The target is a flavin reductase family protein from Victivallis.

Target sequence: MLGKRAKRPIGLDEFDAGIFSIWNRRRMLLTSGEFVTGMFNAMPVSSGFFGELWGVPAAVVFVRPQRRTFEFLEEYSTFTLCGFSDRKYQEVVEQLGSVSGRDVPDKIARAGLTPVAAKKVDAPIYREAELAVECTRLCRGKLDGRNFFLKSLVEEHYPDRDYHSFYIGRIEAVTGIGKYVKE

Starting minibinder: MVTADDLDPEERELLRAAIQRDAEFLRNPDPRPGEEGRAYRDFLRESLAGNPELKQKIYEANMQDLAERRAA

A model of the two together, with the target as the first chain:
Amino acid sequence: MLGKRAKRPIGLDEFDAGIFSIWNRRRMLLTSGEFVTGMFNAMPVSSGFFGELWGVPAAVVFVRPQRRTFEFLEEYSTFTLCGFSDRKYQEVVEQLGSVSGRDVPDKIARAGLTPVAAKKVDAPIYREAELAVECTRLCRGKLDGRNFFLKSLVEEHYPDRDYHSFYIGRIEAVTGIGKYVKE
Amino acid sequence: MVTADDLDPEERELLRAAIQRDAEFLRNPDPRPGEEGRAYRDFLRESLAGNPELKQKIYEANMQDLAERRAA
Repeated sequence: MLGKRAKRPIGLDEFDAGIFSIWNRRRMLLTSGEFVTGMFNAMPVSSGFFGELWGVPAAVVFVRPQRRTFEFLEEYSTFTLCGFSDRKYQEVVEQLGSVSGRDVPDKIARAGLTPVAAKKVDAPIYREAELAVECTRLCRGKLDGRNFFLKSLVEEHYPDRDYHSFYIGRIEAVTGIGKYVKE
Repeated sequence: MVTADDLDPEERELLRAAIQRDAEFLRNPDPRPGEEGRAYRDFLRESLAGNPELKQKIYEANMQDLAERRAA
């Protein structure tokens, strides 16, 4: 019973993210910056990939250029992805997404989230998260409307031409509760 | 929680660097450091690499210092 809710390190060979549940049904919290100085920023994300590229475990995240977190991802080399099970914290993460503009760490603290040191990277993780994926960015790119084969996606999602940048990160560590461990 | 009095001299040097980075950011909330801020960031990153317990200790002392300055 207790081990089911306790967080522990998860090896990549046993990590079970539920990749279609974890992204498309609820938002993960993406954080970049530096924990020790409090200079970090977070935003919810509802899109992403977990997989392998260049022979290493990888995560891909997508961020629009007007987001404050984009500026942090461009300046700092690590980021984290945190998932939450408690409905209260899932609602908090969703509400963070409804606030546009350039909020600072106060928004996260006011939301009742507790930043703590990550195991391998400089960006923080959160005590209240049931899953934390720690990443070092390796590569970035930017979607370009000219490269869309299905042009209706551009009209639907980028009417203001604010195409997402994407960041490919090496997964350095995963910590989570038992539901993220495959049988 | 953790205060400056709980730190040895090397740890206090890390705390001072964190405080200076915070001060720079409070004056100009841009994640890109200026020249001095870059030196403090490089020092912190190098000194704290692979040491989450020390990161946590310095962070707590930094936040306690900030809270005390706000109360004064």

The structures and effects described here come from a structural model and are predictions that no experiment has verified.

With L44->F/K55->H, the binder is predicted to grip the target less well. Binder L44, on helix 2, only grazes target V36 and T37, and the larger phenylalanine rests against both of them and E34. Binder K55, on helix 3, forms a salt bridge with target D122 and a hydrogen bond to the backbone of V121. Histidine gives up both, lying instead against F35, V36, A117 and D122 and hydrogen bonding to the V36 backbone.

Elsewhere, binder R41 gains a hydrogen bond to the backbone of target E75, but binder R21 and P31 lose theirs to Y76, and binder F25 leaves F72. The new contacts apparently do not repay these losses, although the two changes cannot be judged separately. The starting design stays.

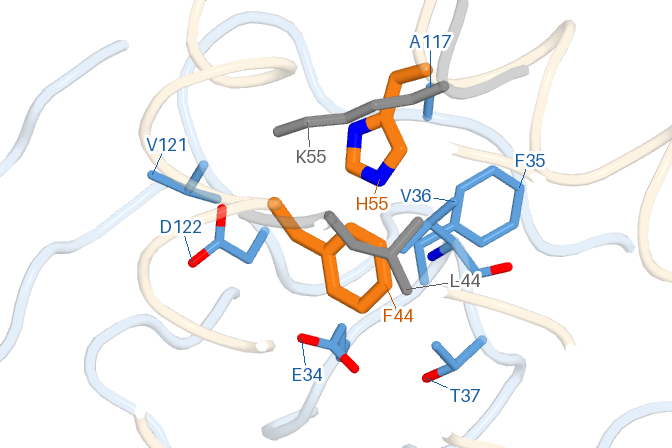
L44->F/K55->H near target E34, F35, V36, T37, A117, V121 and D122, with old side chains in gray, new ones in orange and target residues in blue. Dashes in these pictures mark polar contacts in a single prediction; the text counts only contacts that most of the models share.

The variant R41->Y/Y59->L is classed as strongly affinity-reducing in the prediction. In the starting design, binder R41 on helix 2 pairs with target E75 and leans on Y76, while binder Y59 on helix 3 lies against target F35 and V36. The model cannot place the variant on the target with confidence, so there are no new contacts to read. Tyrosine cannot supply arginine's charge, and leucine offers less surface than an aromatic ring. Either loss could matter, and neither change is kept.

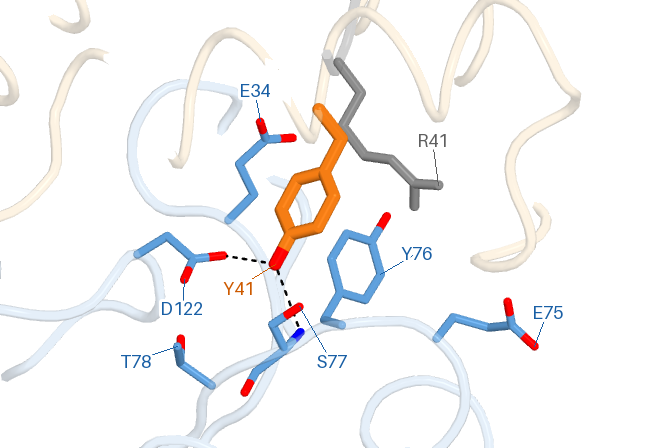
R41->Y, with target E34, E75, Y76, S77, T78 and D122.

The predicted consequence of Y59->R is greatly weakened binding. Again no reliable bound arrangement emerges, this time from a single change. Target F35 and V36 form a hydrophobic patch that suits a tyrosine ring and probably offers little to a flexible, charged side chain. The starting design remains the best so far.

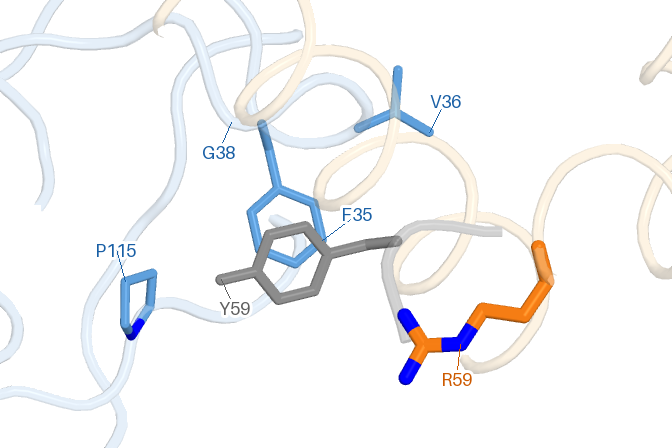
Y59->R laid onto the earlier design's pose, with target F35, V36, G38 and P115.

D22->H gives a better binder in the model. The binder's aspartate, on helix 1, makes only glancing contact with target T37, whereas histidine settles against it. A likely reason is that the largely neutral ring covers the threonine better than a short carboxylate, which prefers to stay in water. This variant becomes the best design so far, and H22 is carried forward.

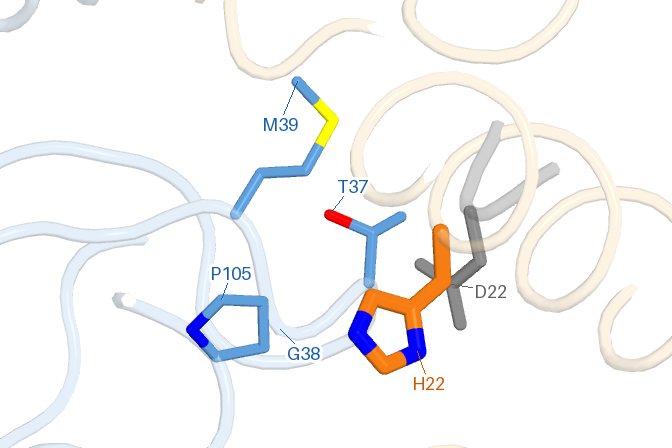
D22->H, with target T37, G38, M39 and P105.

Should the binder carry Y40->K, its affinity is expected to hold about steady. Neither side chain at this helix 2 position keeps in contact with the target, which fits the tolerance of so different a residue. The neighboring binder R41 adds a hydrogen bond to the backbone of target E75, with no evident benefit. The change is not adopted.

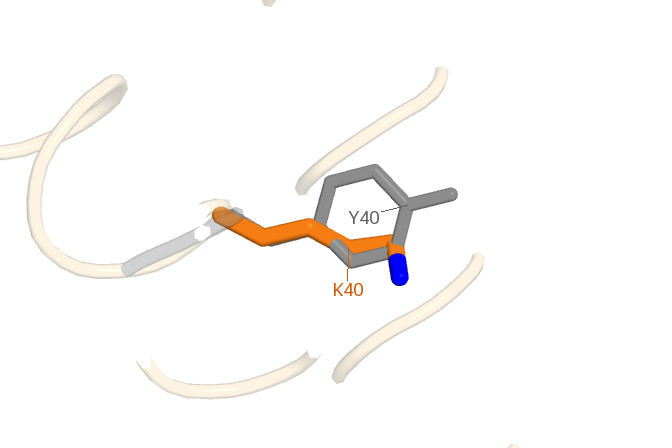
Y40->K, with no target residue close enough to be drawn.

With R41->W, the modelled binder holds the target less well. Tryptophan still leans on target Y76, but the salt bridge to E75 is gone, and binder P33 also loses contact with that glutamate. Covering Y76 therefore seems to be only part of the job at position 41. Arginine offers both a long stem for the ring and a positive tip for the acid, and it is retained.

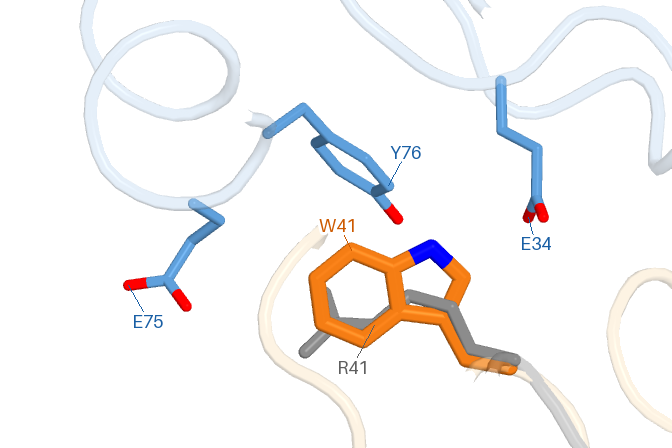
R41->W, with target E34, E75 and Y76.

For S47->N/N62->V, the computed classification is affinity-reducing. Binder position 47, on helix 2, makes no lasting contact with the target as either serine or asparagine. Binder N62, on helix 3, hydrogen bonds to the backbone of target V36, while valine has no polar side-chain group and only brushes that residue. Binder H22 also comes away from target T37. The lost hydrogen bond is a plausible cause, but this pair alone cannot establish it. Both changes are dropped.

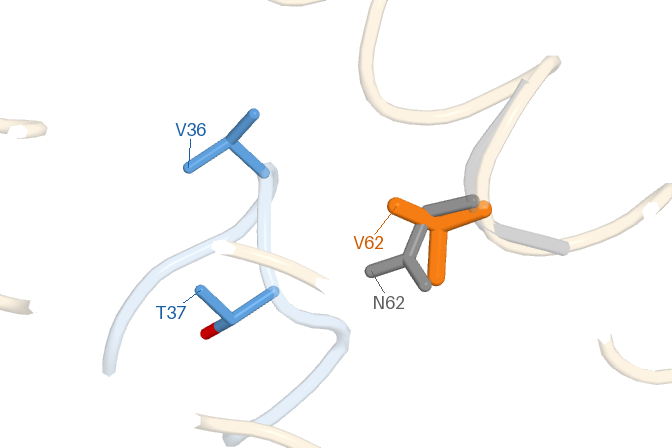
N62->V in the variant that also carries S47->N, with target V36 and T37.

The consequence of N62->V alone is weakened binding, according to the model. The hydrogen bond to the target V36 backbone again gives way to a slight touch, and this time no other contact is lost. The valine is thus enough to do harm without S47->N. Although V36 is hydrophobic, what binder position 62 meets is its polar backbone, which probably explains the preference for an amide. N62 stays.

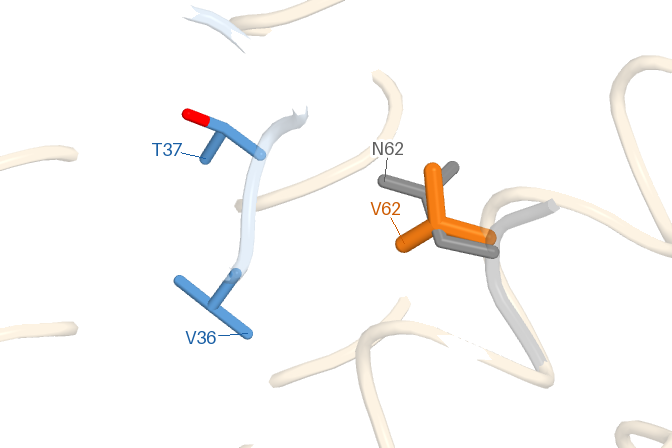
N62->V as a single change, with target V36 and T37.

A23->Q/R32->A brings essentially no change in predicted binding. Binder position 23, on helix 1, has no regular target partner before or after. Binder R32, in the loop between helices 1 and 2, rests against target E75 without forming a salt bridge, and alanine preserves that contact. Unlike R41, this arginine does not appear to need its charge, even beside the same glutamate. The best design so far is unchanged.

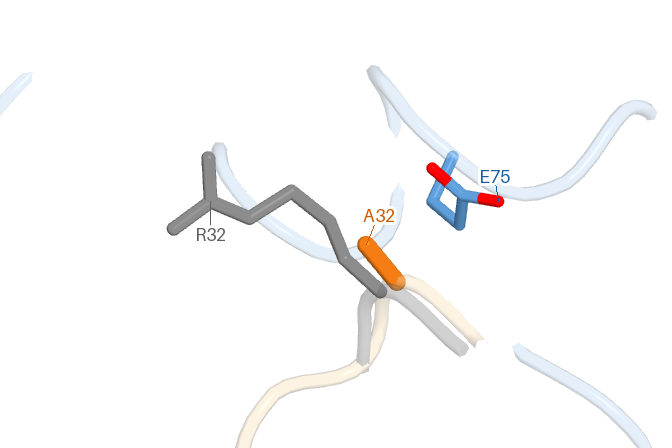
R32->A, with target E75.

Should the binder carry F25->R/P33->E, its affinity is predicted to fall sharply. Binder F25, on helix 1, sits against target M39 and F72, and arginine keeps only M39. Binder P33, in the loop, rests on target E75, whereas glutamate only skims E75 and Y76.

The surrounding contacts shift too. Binder L26, P29 and P31 pick up target G38, M39 and E75, respectively, but binder R21 leaves T37 and M39, and the P31 backbone loses its hydrogen bond to Y76. Putting a charge on a hydrophobic patch and putting an acid beside an acid are both plausible causes, and their shares are unknown. Neither change is kept.

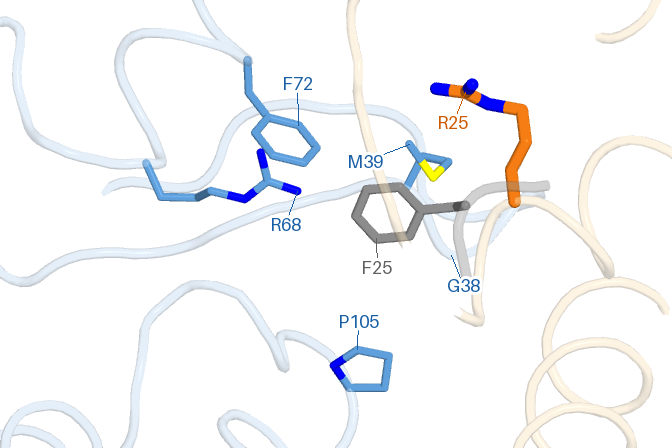
F25->R, with target G38, M39, R68, F72 and P105.

With A49->R, the binder is expected to grip the target about as well as before. This binder position lies in the loop after helix 2, and neither alanine nor arginine engages the target in a sustained way. An extra positive charge here seems to make little difference, and it is not carried forward.

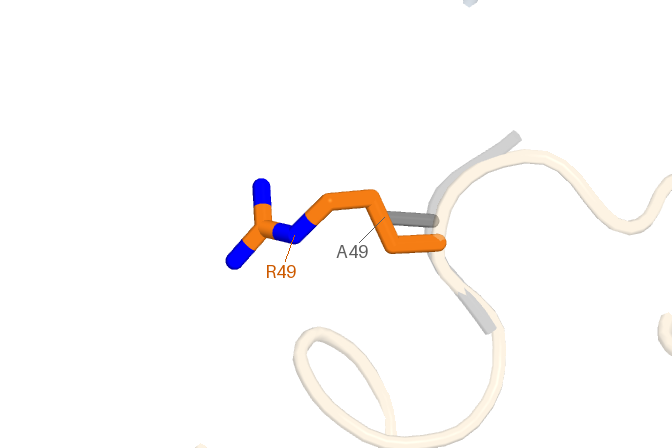
A49->R, with no target residue near enough to be shown.

The variant E24->A/E46->R is classed as affinity-enhancing by the model. Binder positions 24, on helix 1, and 46, on helix 2, lack a stable target contact both before and after, so their contacts do not explain the gain. Removing two acids and adding a base may suit a target surface bearing E71, E75, D103 and D122, and alanine may also steady helix 1. Added positive charge did not help at positions 40 or 49, however, so charge is at most a partial explanation. Neither change can be credited alone, and both join H22 in the new best design so far.

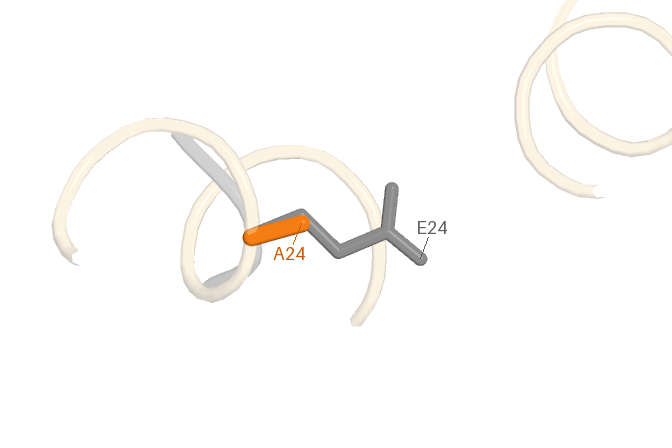
E24->A, with no target residue within drawing range.

The modelled consequence of Y59->M is much weaker binding. Methionine still lies against target F35 and V36, yet binder L26 loses its contact with target D103, and binder R70 loses its salt bridge to the same residue. Hydrophobic character is evidently not enough. Taken with the arginine and leucine variants, this suggests that the broad, rigid tyrosine ring helps seat helix 3 and supports contacts some distance away. Y59 is retained.

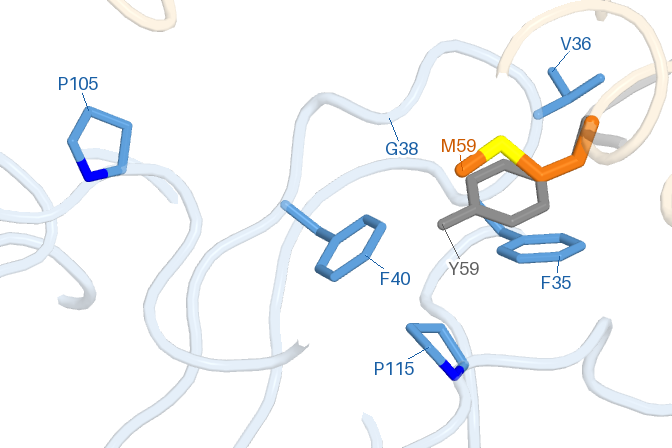
Y59->M, with target F35, V36, G38, F40, P105 and P115.

N62->Y makes a far worse binder in the prediction. The hydrogen bond to the target V36 backbone disappears, and tyrosine finds no consistent contact to replace it. Binder L26 and R70 again lose their hold on target D103. Tyrosine can form hydrogen bonds, but its hydroxyl probably reaches too far for a site that fits asparagine. Both substitutes tried here forfeit the same bond, and the bulkier one costs more. The change is set aside.

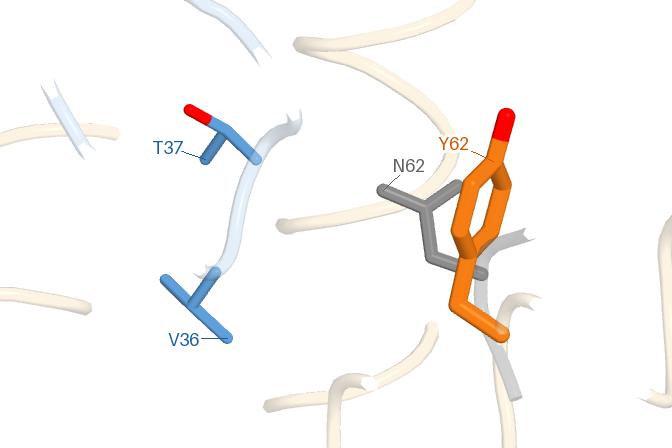
N62->Y, with target V36 and T37.

Should the binder carry L44->N, its computed affinity will drop steeply. Binder L44 lightly touches target E34, V36 and T37, and asparagine keeps only faint contact with E34 and T37. The larger losses lie elsewhere: the salt bridge from binder R41 to target E75, the hydrogen bond from the binder P31 backbone to Y76, and the contact between binder L26 and D103. Leucine may help hold helix 2 and its neighbors in position, a role poorly suited to a polar residue that favors helices less. L44 stays.

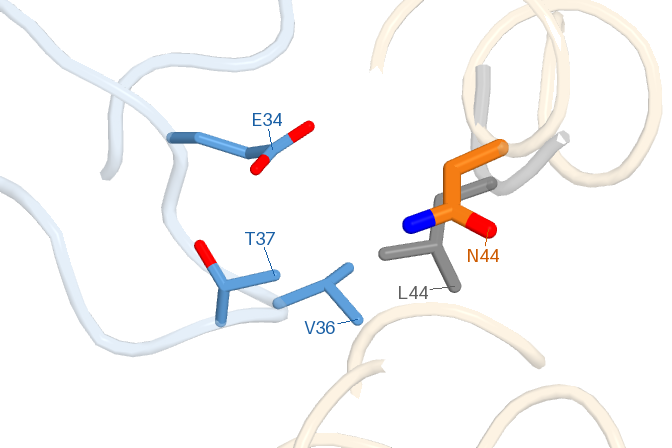
L44->N, with target E34, V36 and T37.

With P31->A, the binder is predicted to hold the target far more weakly. Like proline, alanine in this binder loop rests against target E71 and F72 and keeps the backbone hydrogen bond to Y76. Binder R21 even gains a hydrogen bond to Y76, so the contacts do not account for the drop. Proline's ring restricts the backbone and may hold the loop in its binding shape, which alanine would do less well. The change is not kept.

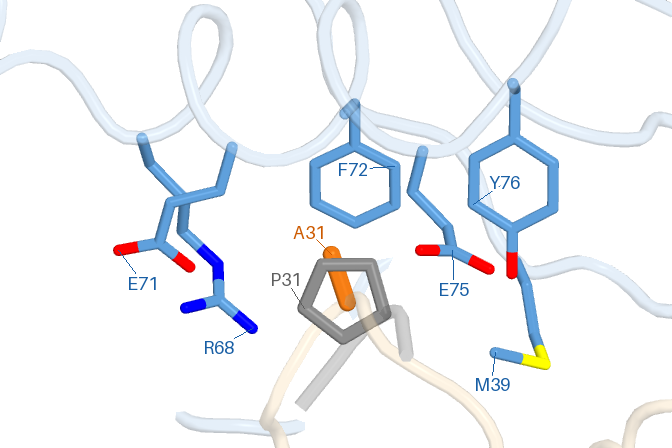
P31->A, with target M39, R68, E71, F72, E75 and Y76.

The best design overall carries D22->H/E24->A/E46->R. It is predicted to bind far better than the starting design, and its interface is modelled with confidence.

Final sequence: MVTADDLDPEERELLRAAIQRHAAFLRNPDPRPGEEGRAYRDFLRRSLAGNPELKQKIYEANMQDLAERRAA

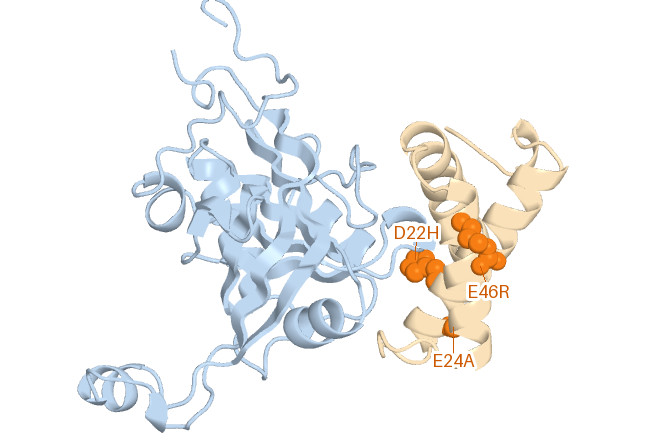
The whole final complex, with the target in pale blue, the binder in pale orange and side chains that differ from the start as orange spheres.

Around target F35, V36 and T37, the predictions favor hydrophobic cover combined with a precise backbone hydrogen bond. That means the aromatic Y59, a short amide at N62, and histidine over aspartate at 22, with binder L48 and I58 also covering V36. Leucine is favored at 44 despite its light contact. On the neighboring target surface, they favor arginine at 41 for E75 and Y76, and proline at 31 against E71 and F72. Binder F25, P33 and K55 are worth keeping, though each was changed only as part of a pair.

The final model also has salt bridges from binder R45 and K55 to target D122 and from binder R70 to D103, with binder L26 against R102 and D103 and binder M63 against P105. Of the binder positions away from the interface, A24 and R46 are favored together, while 23, 40 and 49 appear tolerant, as does 32 at its edge. The predictions argue against replacing the ring at 59, putting valine or tyrosine at 62, putting asparagine at 44, removing the charge at 41 or giving up the proline at 31, even when a substitute seems to preserve the local contacts.